# Designing a minibinder against a DUF448 domain-containing protein from Bacillota

Target sequence: MKERKVPMRRCIGCMESKEKHCLIRIVNCDGSLKADPKGKANGRGTYVCADNIKCLEKAFKRKSFERNLNVAVSDENKAELLRQVKELSEMNER

Starting binder sequence: NEEVTIEGTAEEAVRRVMEIIRRYEDAVPSAVSLKVRRDRVWLVAIIKGFILPITVRAESKEEAREFARRIRRRLEEYMREKRRQ

Here is the predicted structure of the unmutated complex.
């Protein structure tokens, strides 16, 4: 039986490649960004580091989702995503 | 922007959240996301483009729900007060 290598993805905040399990997928779902921690949502997506919210903040400041996913991101959408990632990052730091 | 964690009674938690919000004099948050999970209130506010992540720790989920209810009420009062001005 052939062993599979762990998938690598690039964080859109820090631009470093990391193992997929170290990242949270962010998906454009009908014009709104949503966190997809299990990686199963349909739609175009990108990744941010799961272990702190600074990468997500950097991506918002530099408009990385707008450029890469062709989406307008409201402040409400930003606040919701930041809260979700903060929750996930503190669970993982335990 | 720095993360802020607040511990204490409901009165203290509300007071400290409002102190953070009031640092941005006369500004109203453009967005607030607030959710209770386990024994914590998870809050992110965006004010004048600044991101303010705030976590309020309680001793139980029921206490966290009370904190969240009071924080929401105070923020609604604050926003209503600013609309009158």
């Amino acid at each position: 039986m052939k062993e599979r290598k762990v998938p690598m993805r690039r964080c859109i905040g820090c631009m470093e490649s990391k193992e997929k399990h170290c990242l949270i997928r962010i998906v454009n779902c009908d014009g709104s960004l949503k966190a997809d921690p299990k990686g199963k949502a349909n739609g175009r997506g990108t990744y941010v580091c799961a272990d702190n919210i600074k990468c997500l903040e950097k991506a918002f400041k530099r408009k990385s989702f707008e450029r890469n996913l062709n989406v307008a991101v409201s402040d409400e959408n930003k606040a919701e995503l930041l809260r979700q990632v903060k929750e996930l990052s503190e669970m993982n730091e335990r | 922007n720095e993360e802020v964690t607040i511990e204490g009674t409901a009165e203290e938690a509300v007071r400290r959240v409002m102190e953070i919000i009031r640092r941005y004099e006369d500004a109203v948050p453009s967005a607030v996301s607030l959710k209770v999970r386990r024994d914590r209130v998870w809050l992110v506010a965006i004010i004048k483009g600044f991101i303010l992540p705030i976590t309020v720790r309680a001793e139980s989920k029921e206490e966290a729900r009370e904190f969240a209810r009071r924080i929401r009420r105070r923020l609604e009062e604050y926003m209503r007060e600013k609309r009158r001005q």

All structures and binding effects described here are model predictions, and none is an experimental measurement.

## Trial 1: F50H

Binder F50, on strand 4, has no steady contact with the target. If you tried F50H, what outcome for binding would you anticipate?

Result: A predicted improvement. Histidine makes no steady contact either, so the contacts do not explain the gain. F50H is kept, and this variant becomes the parent, the best design so far, on which further changes are made and judged.

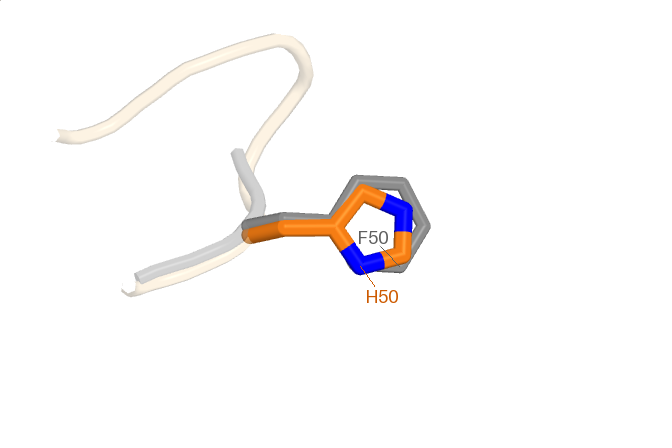
F50H, with the old side chain gray and the new one orange; target residues, blue in these close-ups, are too distant to appear. Only one of the repeated predictions is pictured each time, with dashes for its possible hydrogen bonds; the text follows the consensus of the predictions, so the two can differ.

## Trial 2: E11D

Binder E11 sits in helix 1, without lasting target contact. What is the expected effect of E11D on binding?

Result: Essentially none is expected, and the parent stays. Aspartate keeps the negative charge on a shorter side chain that likewise does not engage the target.

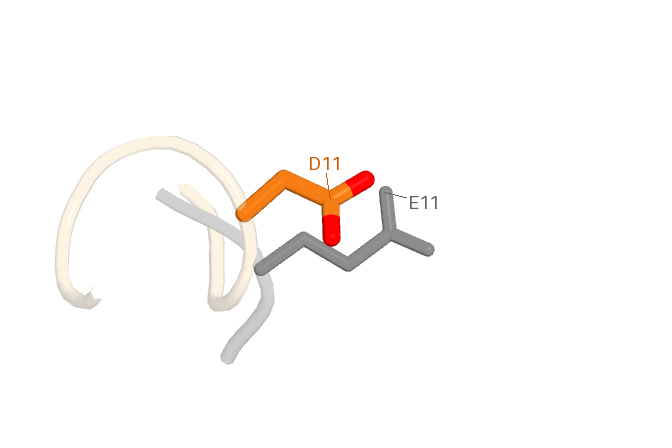
E11D, with no target residue near enough to draw.

## Trial 3: L52I

Binder L52, on strand 4, has no regular partner on the target. Is L52I predicted to strengthen or weaken binding?

Result: Neither; predicted binding stays about the same, and the change is not kept. Isoleucine is similarly sized, similarly hydrophobic and also makes no steady contact.

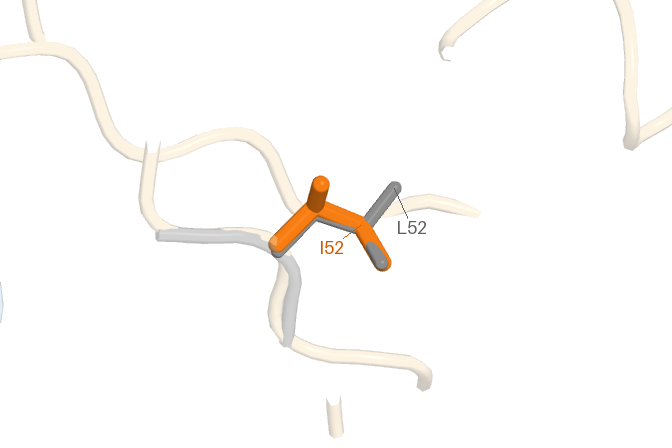
L52I, with no target residue in range.

## Trial 4: K35I

Binder K35, on strand 2, lies against target R83, putting two positive charges close together. What would you anticipate from K35I?

Result: Essentially no change in predicted binding, so the parent stays. Isoleucine touches target R83 and E87 and removes the charge pairing. Elsewhere, binder R38 gains a salt bridge with target E93 while binder E3 loses one with target K86, among other shifts. These may offset each other, or the repulsion may have cost little.

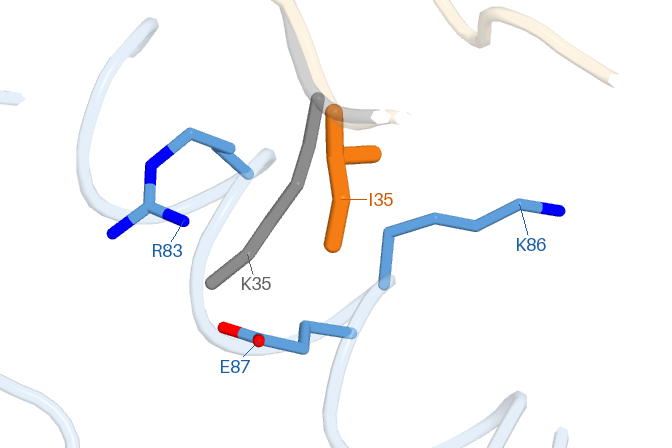
K35I with target R83, K86 and E87, the old binder superimposed on the new pose.

## Trial 5: E3N

Binder E3, on strand 1, rests against target K86 in a salt bridge but also lies near the like-charged target E90. How is E3N expected to affect binding?

Result: It is expected to have little effect and is not adopted. Asparagine forms a hydrogen bond to target K86. Giving up an attraction and a repulsion together may be a roughly even trade.

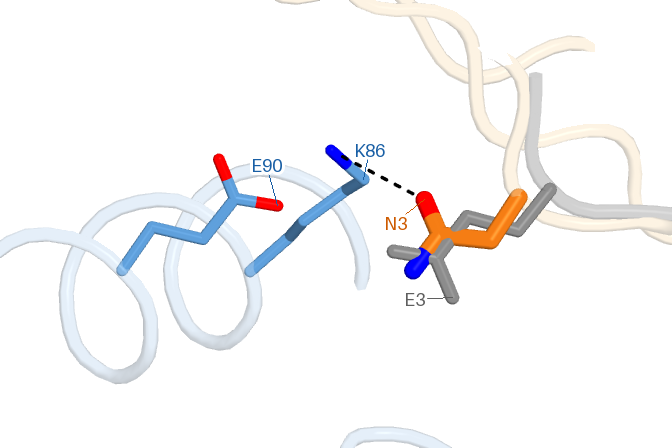
E3N with target K86 and E90.

## Trial 6: S30K, D39Y and W42N

Binder S30, on strand 2, touches and hydrogen-bonds to target D75, while binder D39, in a loop, has no steady contact. Binder W42, on strand 3, spreads across target R83, K86, E87 and E90. Are S30K, D39Y and W42N together predicted to strengthen or weaken binding?

Result: They are predicted to weaken it greatly and are discarded. Binder K30 touches target D75 without the hydrogen bond, Y39 stays unengaged, and N42 offers only a hydrogen bond to target K86. Binder R37 gains contact with target E87, but binder P53 leaves target I53. Losing the broad tryptophan ring, which suits the hydrocarbon stems of long charged side chains, is a plausible cause, though no change is isolated.

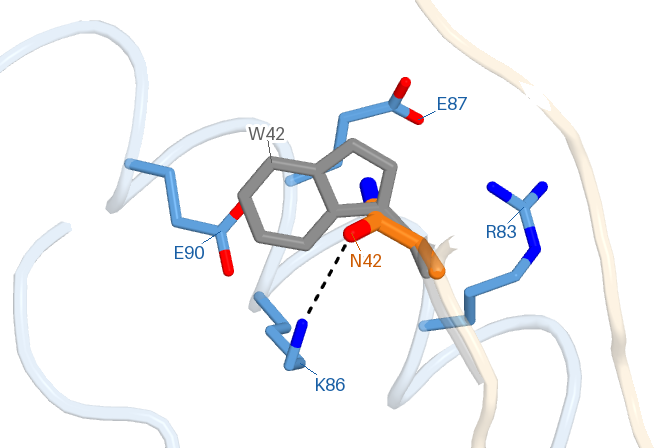
W42N with target R83, K86, E87 and E90.

## Trial 7: I51L

Binder I51, on strand 4, sits against target E57 and L82. If you tried I51L, what would you anticipate?

Result: A decline in predicted binding, so isoleucine stays. Leucine still meets target L82 but touches F60 in place of E57. Since the two are isomers, shape is the likely issue: isoleucine branches next to the backbone, which generally suits a strand and may fit this surface better.

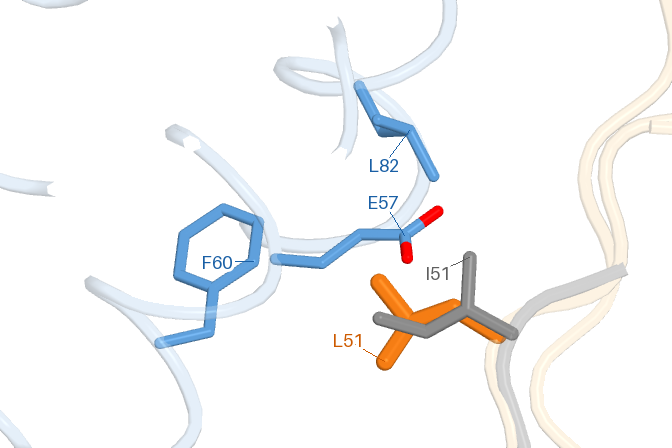
I51L with target E57, F60 and L82.

## Trial 8: A31H, R38Q and I46H

Binder A31, on strand 2, touches target D75 and E76. Binder R38, in a loop, meets the like-charged target R94, and binder I46, on strand 3, covers target D75, K78 and A79. What is the expected effect of A31H, R38Q and I46H together?

Result: They are expected to diminish binding sharply and are dropped. The binder can no longer be placed reliably, so no new contacts can be described. Two polar rings may crowd the surface around target D75, but the three changes cannot be separated.

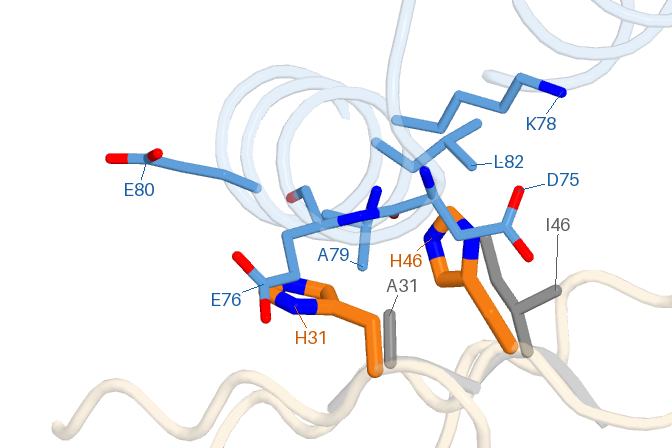
A31H and I46H laid onto the parent's pose, with target D75, E76, K78, A79, E80 and L82.

## Trial 9: E3Y

Binder E3 pairs with target K86, close to target E90. Is E3Y predicted to strengthen or weaken binding?

Result: It is predicted to weaken binding greatly and is not kept. Tyrosine lies against target I53 instead, and binder P53 loses its contact with that residue. Neutral asparagine was tolerated here, so lost charge alone is an unlikely explanation. More probably, the bulky ring disturbs the neighboring packing.

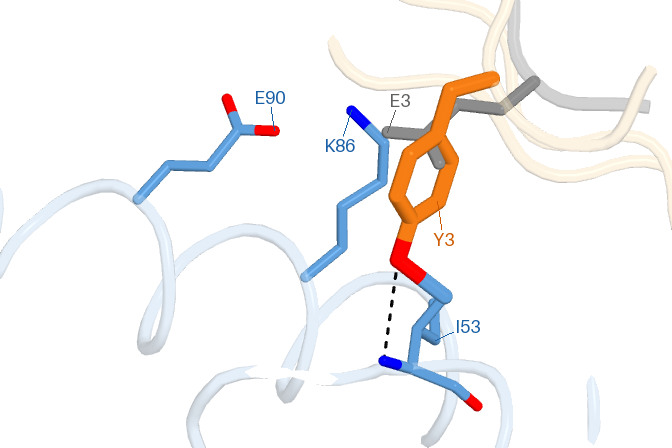
E3Y with target I53, K86 and E90.

## Trial 10: I46N

Binder I46 lies over target D75, K78 and A79. What outcome would you anticipate from I46N?

Result: A large predicted decline, and the parent stays. This single change leaves the binding arrangement uncertain. Despite its charged residues, this patch probably wants a nonpolar partner for the methyl group of target A79 and the stem of target K78.

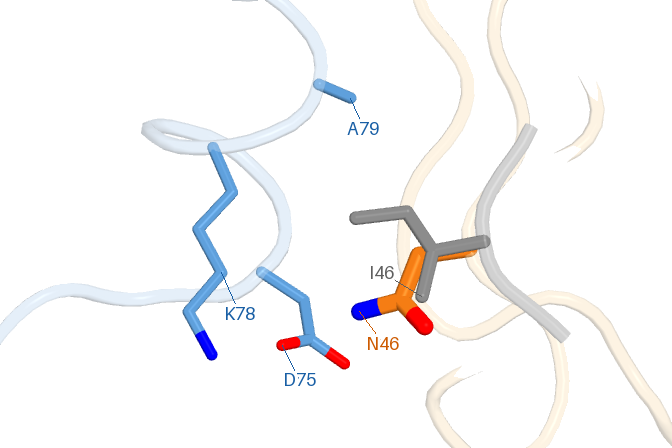
I46N laid onto the parent's pose, with target D75, K78 and A79.

## Trial 11: S33D, L34A and V44S

On strand 2, binder S33 touches target A79 and R83 and hydrogen-bonds to the latter, which binder L34 only grazes. Binder V44, on strand 3, nestles against target A79, L82 and R83. What should S33D, L34A and V44S together do to binding?

Result: They are expected to diminish it severely and are set aside. No dependable bound structure emerges. Serine at binder position 44 may forfeit hydrophobic packing, aspartate may fit poorly beside target A79, and alanine may loosen the binder's fold. None is tested alone.

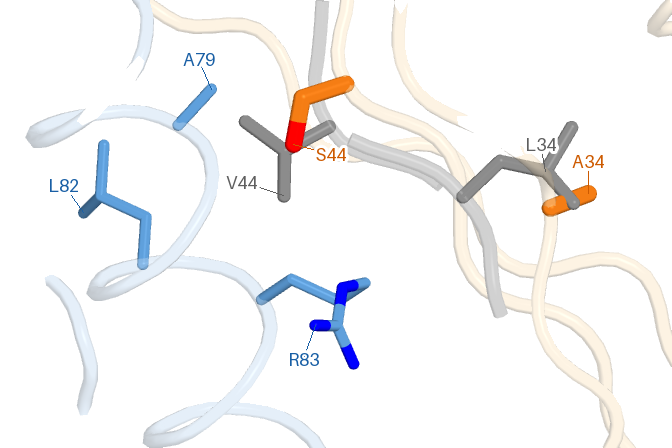
V44S and L34A laid onto the parent's pose, with target A79, L82 and R83.

## Trial 12: I46T

Binder I46 contacts target D75, K78 and A79 with a branched, wholly nonpolar side chain. Is I46T predicted to strengthen or weaken binding?

Result: It is predicted to weaken binding greatly, so I46 remains. Again the binder's placement is unreliable. Threonine retains the branching but is smaller and carries a hydroxyl. Together with I46N, this suggests the position needs enough hydrophobic surface, and branching alone will not do.

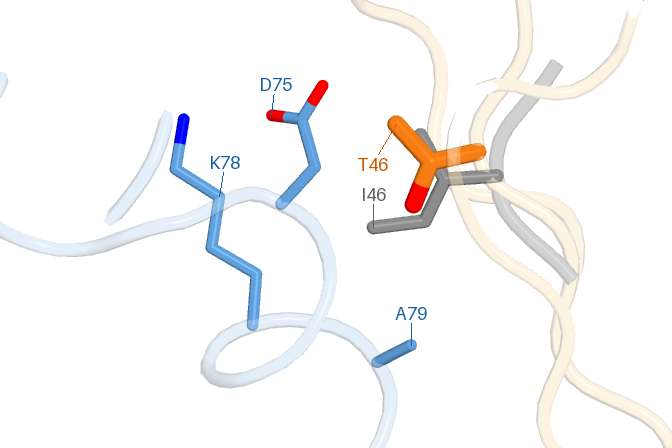
I46T with target D75, K78 and A79.

## Trial 13: V36A

Binder V36, on strand 2, makes no sustained contact with the target. If you tried V36A, what would you anticipate?

Result: A predicted improvement, and V36A joins F50H in the new parent. Alanine has no steady contact either, and binder E3 loses its packing and salt bridge with target K86. The contacts do not account for the gain, though a smaller side chain might let the strands settle differently.

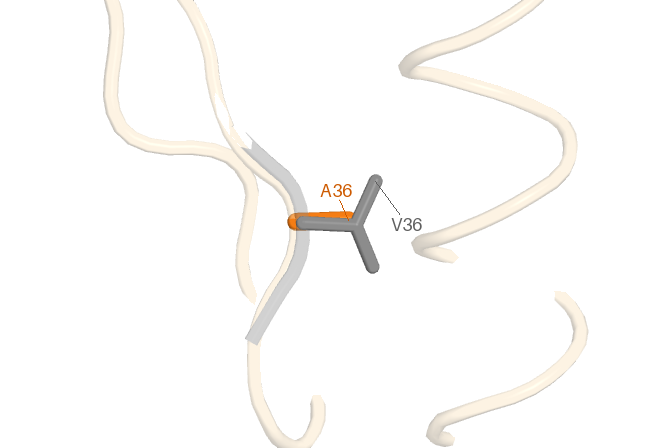
V36A, with no target residue close enough to show.

## Trial 14: K35E, L52I and E59K

Binder K35 abuts the like-charged target R83. Binder L52, on strand 4, and E59, in a loop, have no steady contacts. What is the expected effect of K35E, L52I and E59K together?

Result: Little effect is expected, and none is carried forward. Binder E35 touches target R83 without forming a salt bridge, while I52 and K59 remain unengaged. Binder E3 recovers its salt bridge with target K86, with no evident net benefit.

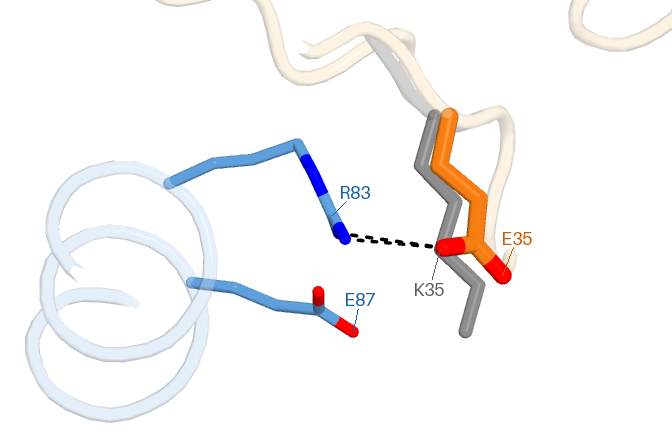
K35E with target R83 and E87.

## Trial 15: N1Y

Binder N1, at the start of the chain, only brushes target K86. Is N1Y predicted to strengthen or weaken binding?

Result: It is predicted to weaken binding greatly and is discarded. Tyrosine makes just glancing contact with target K54 and E57. Such slight contacts do not explain so large a loss.

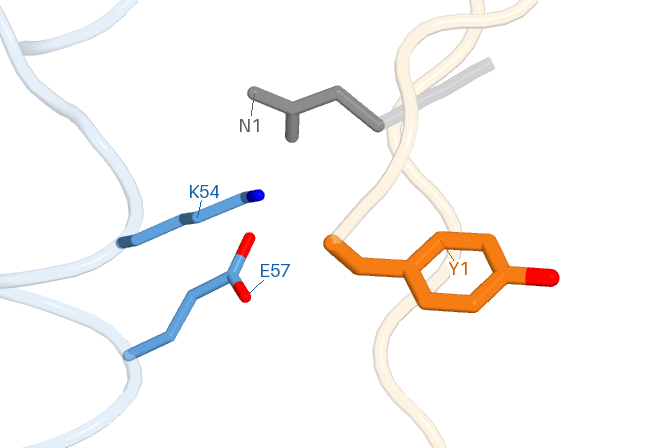
N1Y with target K54 and E57, the old binder superimposed on the new pose.

## Trial 16: A31I, K35Y and I51Y

Binder A31 meets target D75 and E76, binder K35 meets target R83, and binder I51 meets target E57 and L82. What would you anticipate from A31I, K35Y and I51Y together?

Result: A large predicted decline, leaving the parent in place. No trustworthy pose is found. All three changes add bulk, so crowding is plausible. Binder position 51 was sensitive even to leucine, but its share of this loss is unknown.

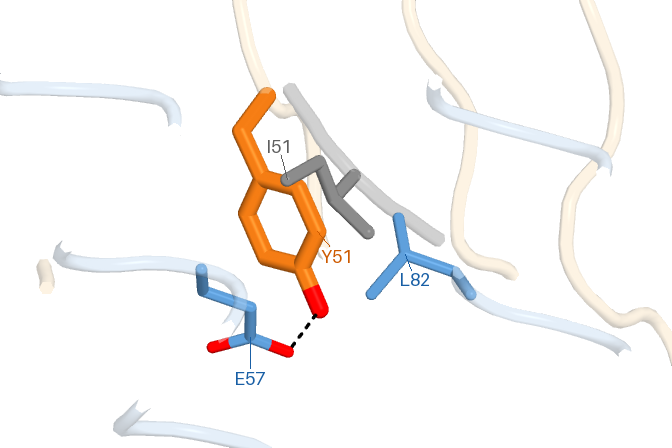
I51Y with target E57 and L82.

## Trial 17: S33Y, K35D and W42D

Binder S33 touches target A79 and hydrogen-bonds to target R83, which binder K35 also contacts. Binder W42 covers target R83, K86 and E87 and hydrogen-bonds to target E90. How are S33Y, K35D and W42D together expected to affect binding?

Result: They are expected to diminish it sharply and are dropped. The binder's position becomes uncertain. Tyrosine may be too large beside target A79, while aspartate at binder position 42 removes the ring and could repel target E87 and E90. Individual contributions remain unresolved.

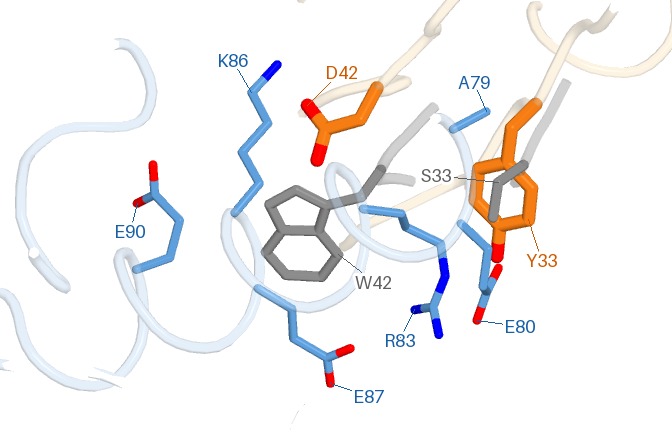
S33Y and W42D with target A79, E80, R83, K86, E87 and E90.

## Trial 18: K35E

Binder K35 holds its positive charge next to target R83. Is K35E, on its own, predicted to strengthen or weaken binding?

Result: Neither; predicted binding stays about the same, and lysine is retained. Glutamate touches target R83 without a salt bridge, and binder E3 again pairs with target K86. With lysine, isoleucine and glutamate performing alike, charge at binder position 35 seems to matter little.

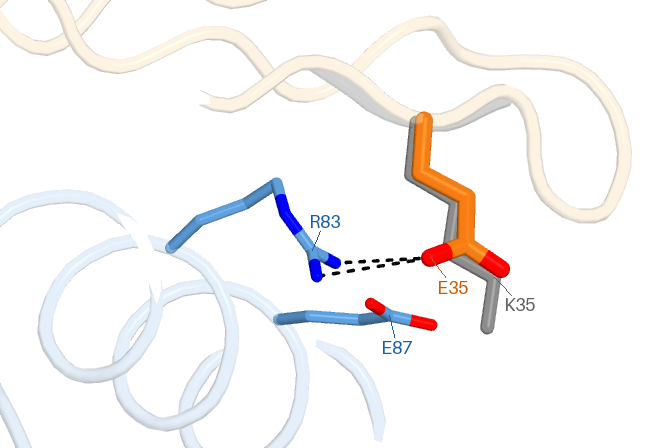
K35E with target R83 and E87.

## Trial 19: K48G, L52I and P53I

Binder K48, in a loop, and L52, on strand 4, lack steady contacts. Binder P53, also on strand 4, rests against target I53 and K86. If you tried K48G, L52I and P53I together, what would you anticipate?

Result: A predicted improvement, and all three are kept. The binder's new I53 touches the same two target residues, while G48 and I52 stay unengaged. Binder N1 gains a hydrogen bond to target E57, binder E3 regains its salt bridge with target K86, and binder R38 approaches the like-charged target R94.

Isoleucine may suit the strand better than proline, and glycine may ease the loop's turn. L52I alone made little difference on an earlier parent, which points toward the other two changes without distinguishing between them.

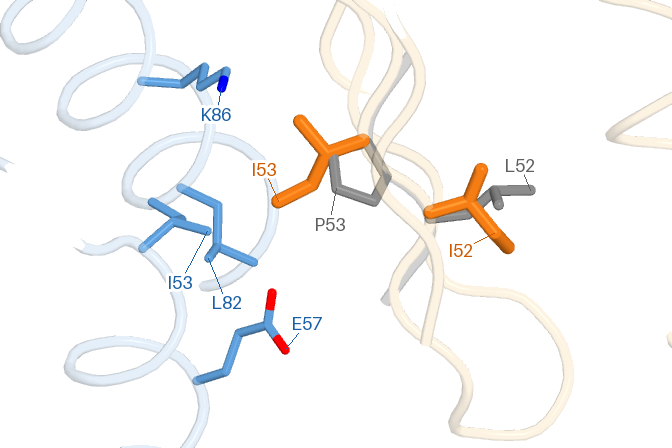
P53I and L52I with target I53, E57, L82 and K86.

## The final design

The best design carries V36A, K48G, F50H, L52I and P53I. It is predicted to bind far better than the starting design, with a confidently modelled interface.

Final binder sequence: NEEVTIEGTAEEAVRRVMEIIRRYEDAVPSAVSLKARRDRVWLVAIIGGHIIIITVRAESKEEAREFARRIRRRLEEYMREKRRQ

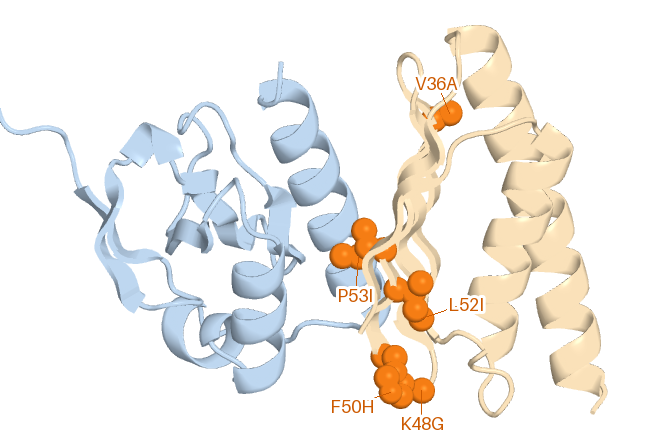
The final complex, with the target pale blue, the binder pale orange and side chains that differ from the start as orange spheres.

## What this target wants from a binder

The predictions favor strands that lay nonpolar side chains along the target's helical surface from D75 to E90, reaching also to target I53 and E57. The clearest evidence concerns two binder isoleucines. I46, over target D75, K78 and A79, should not become smaller and polar, and I51, against target L82, is preferred even to leucine.

The modelled interface also uses binder V44 against target A79 and L82, the broad ring of binder W42 across target R83, K86, E87 and E90, and small binder residues S30, A31 and S33 near target D75 to R83. Keeping these is favored, although each was changed only in combination. Isoleucine at binder position 53 is compatible with the patch formed by target I53 and K86.

In the final model, binder E3, R37 and R40 form salt bridges with target K86, E87 and E90, respectively. Yet charge changes at binder positions 3 and 35 bring no predicted gain, and tyrosine at position 1 or 3 is best avoided. Finally, the predictions favor histidine at binder position 50 and alanine at 36, so residues without steady target contact deserve attention too.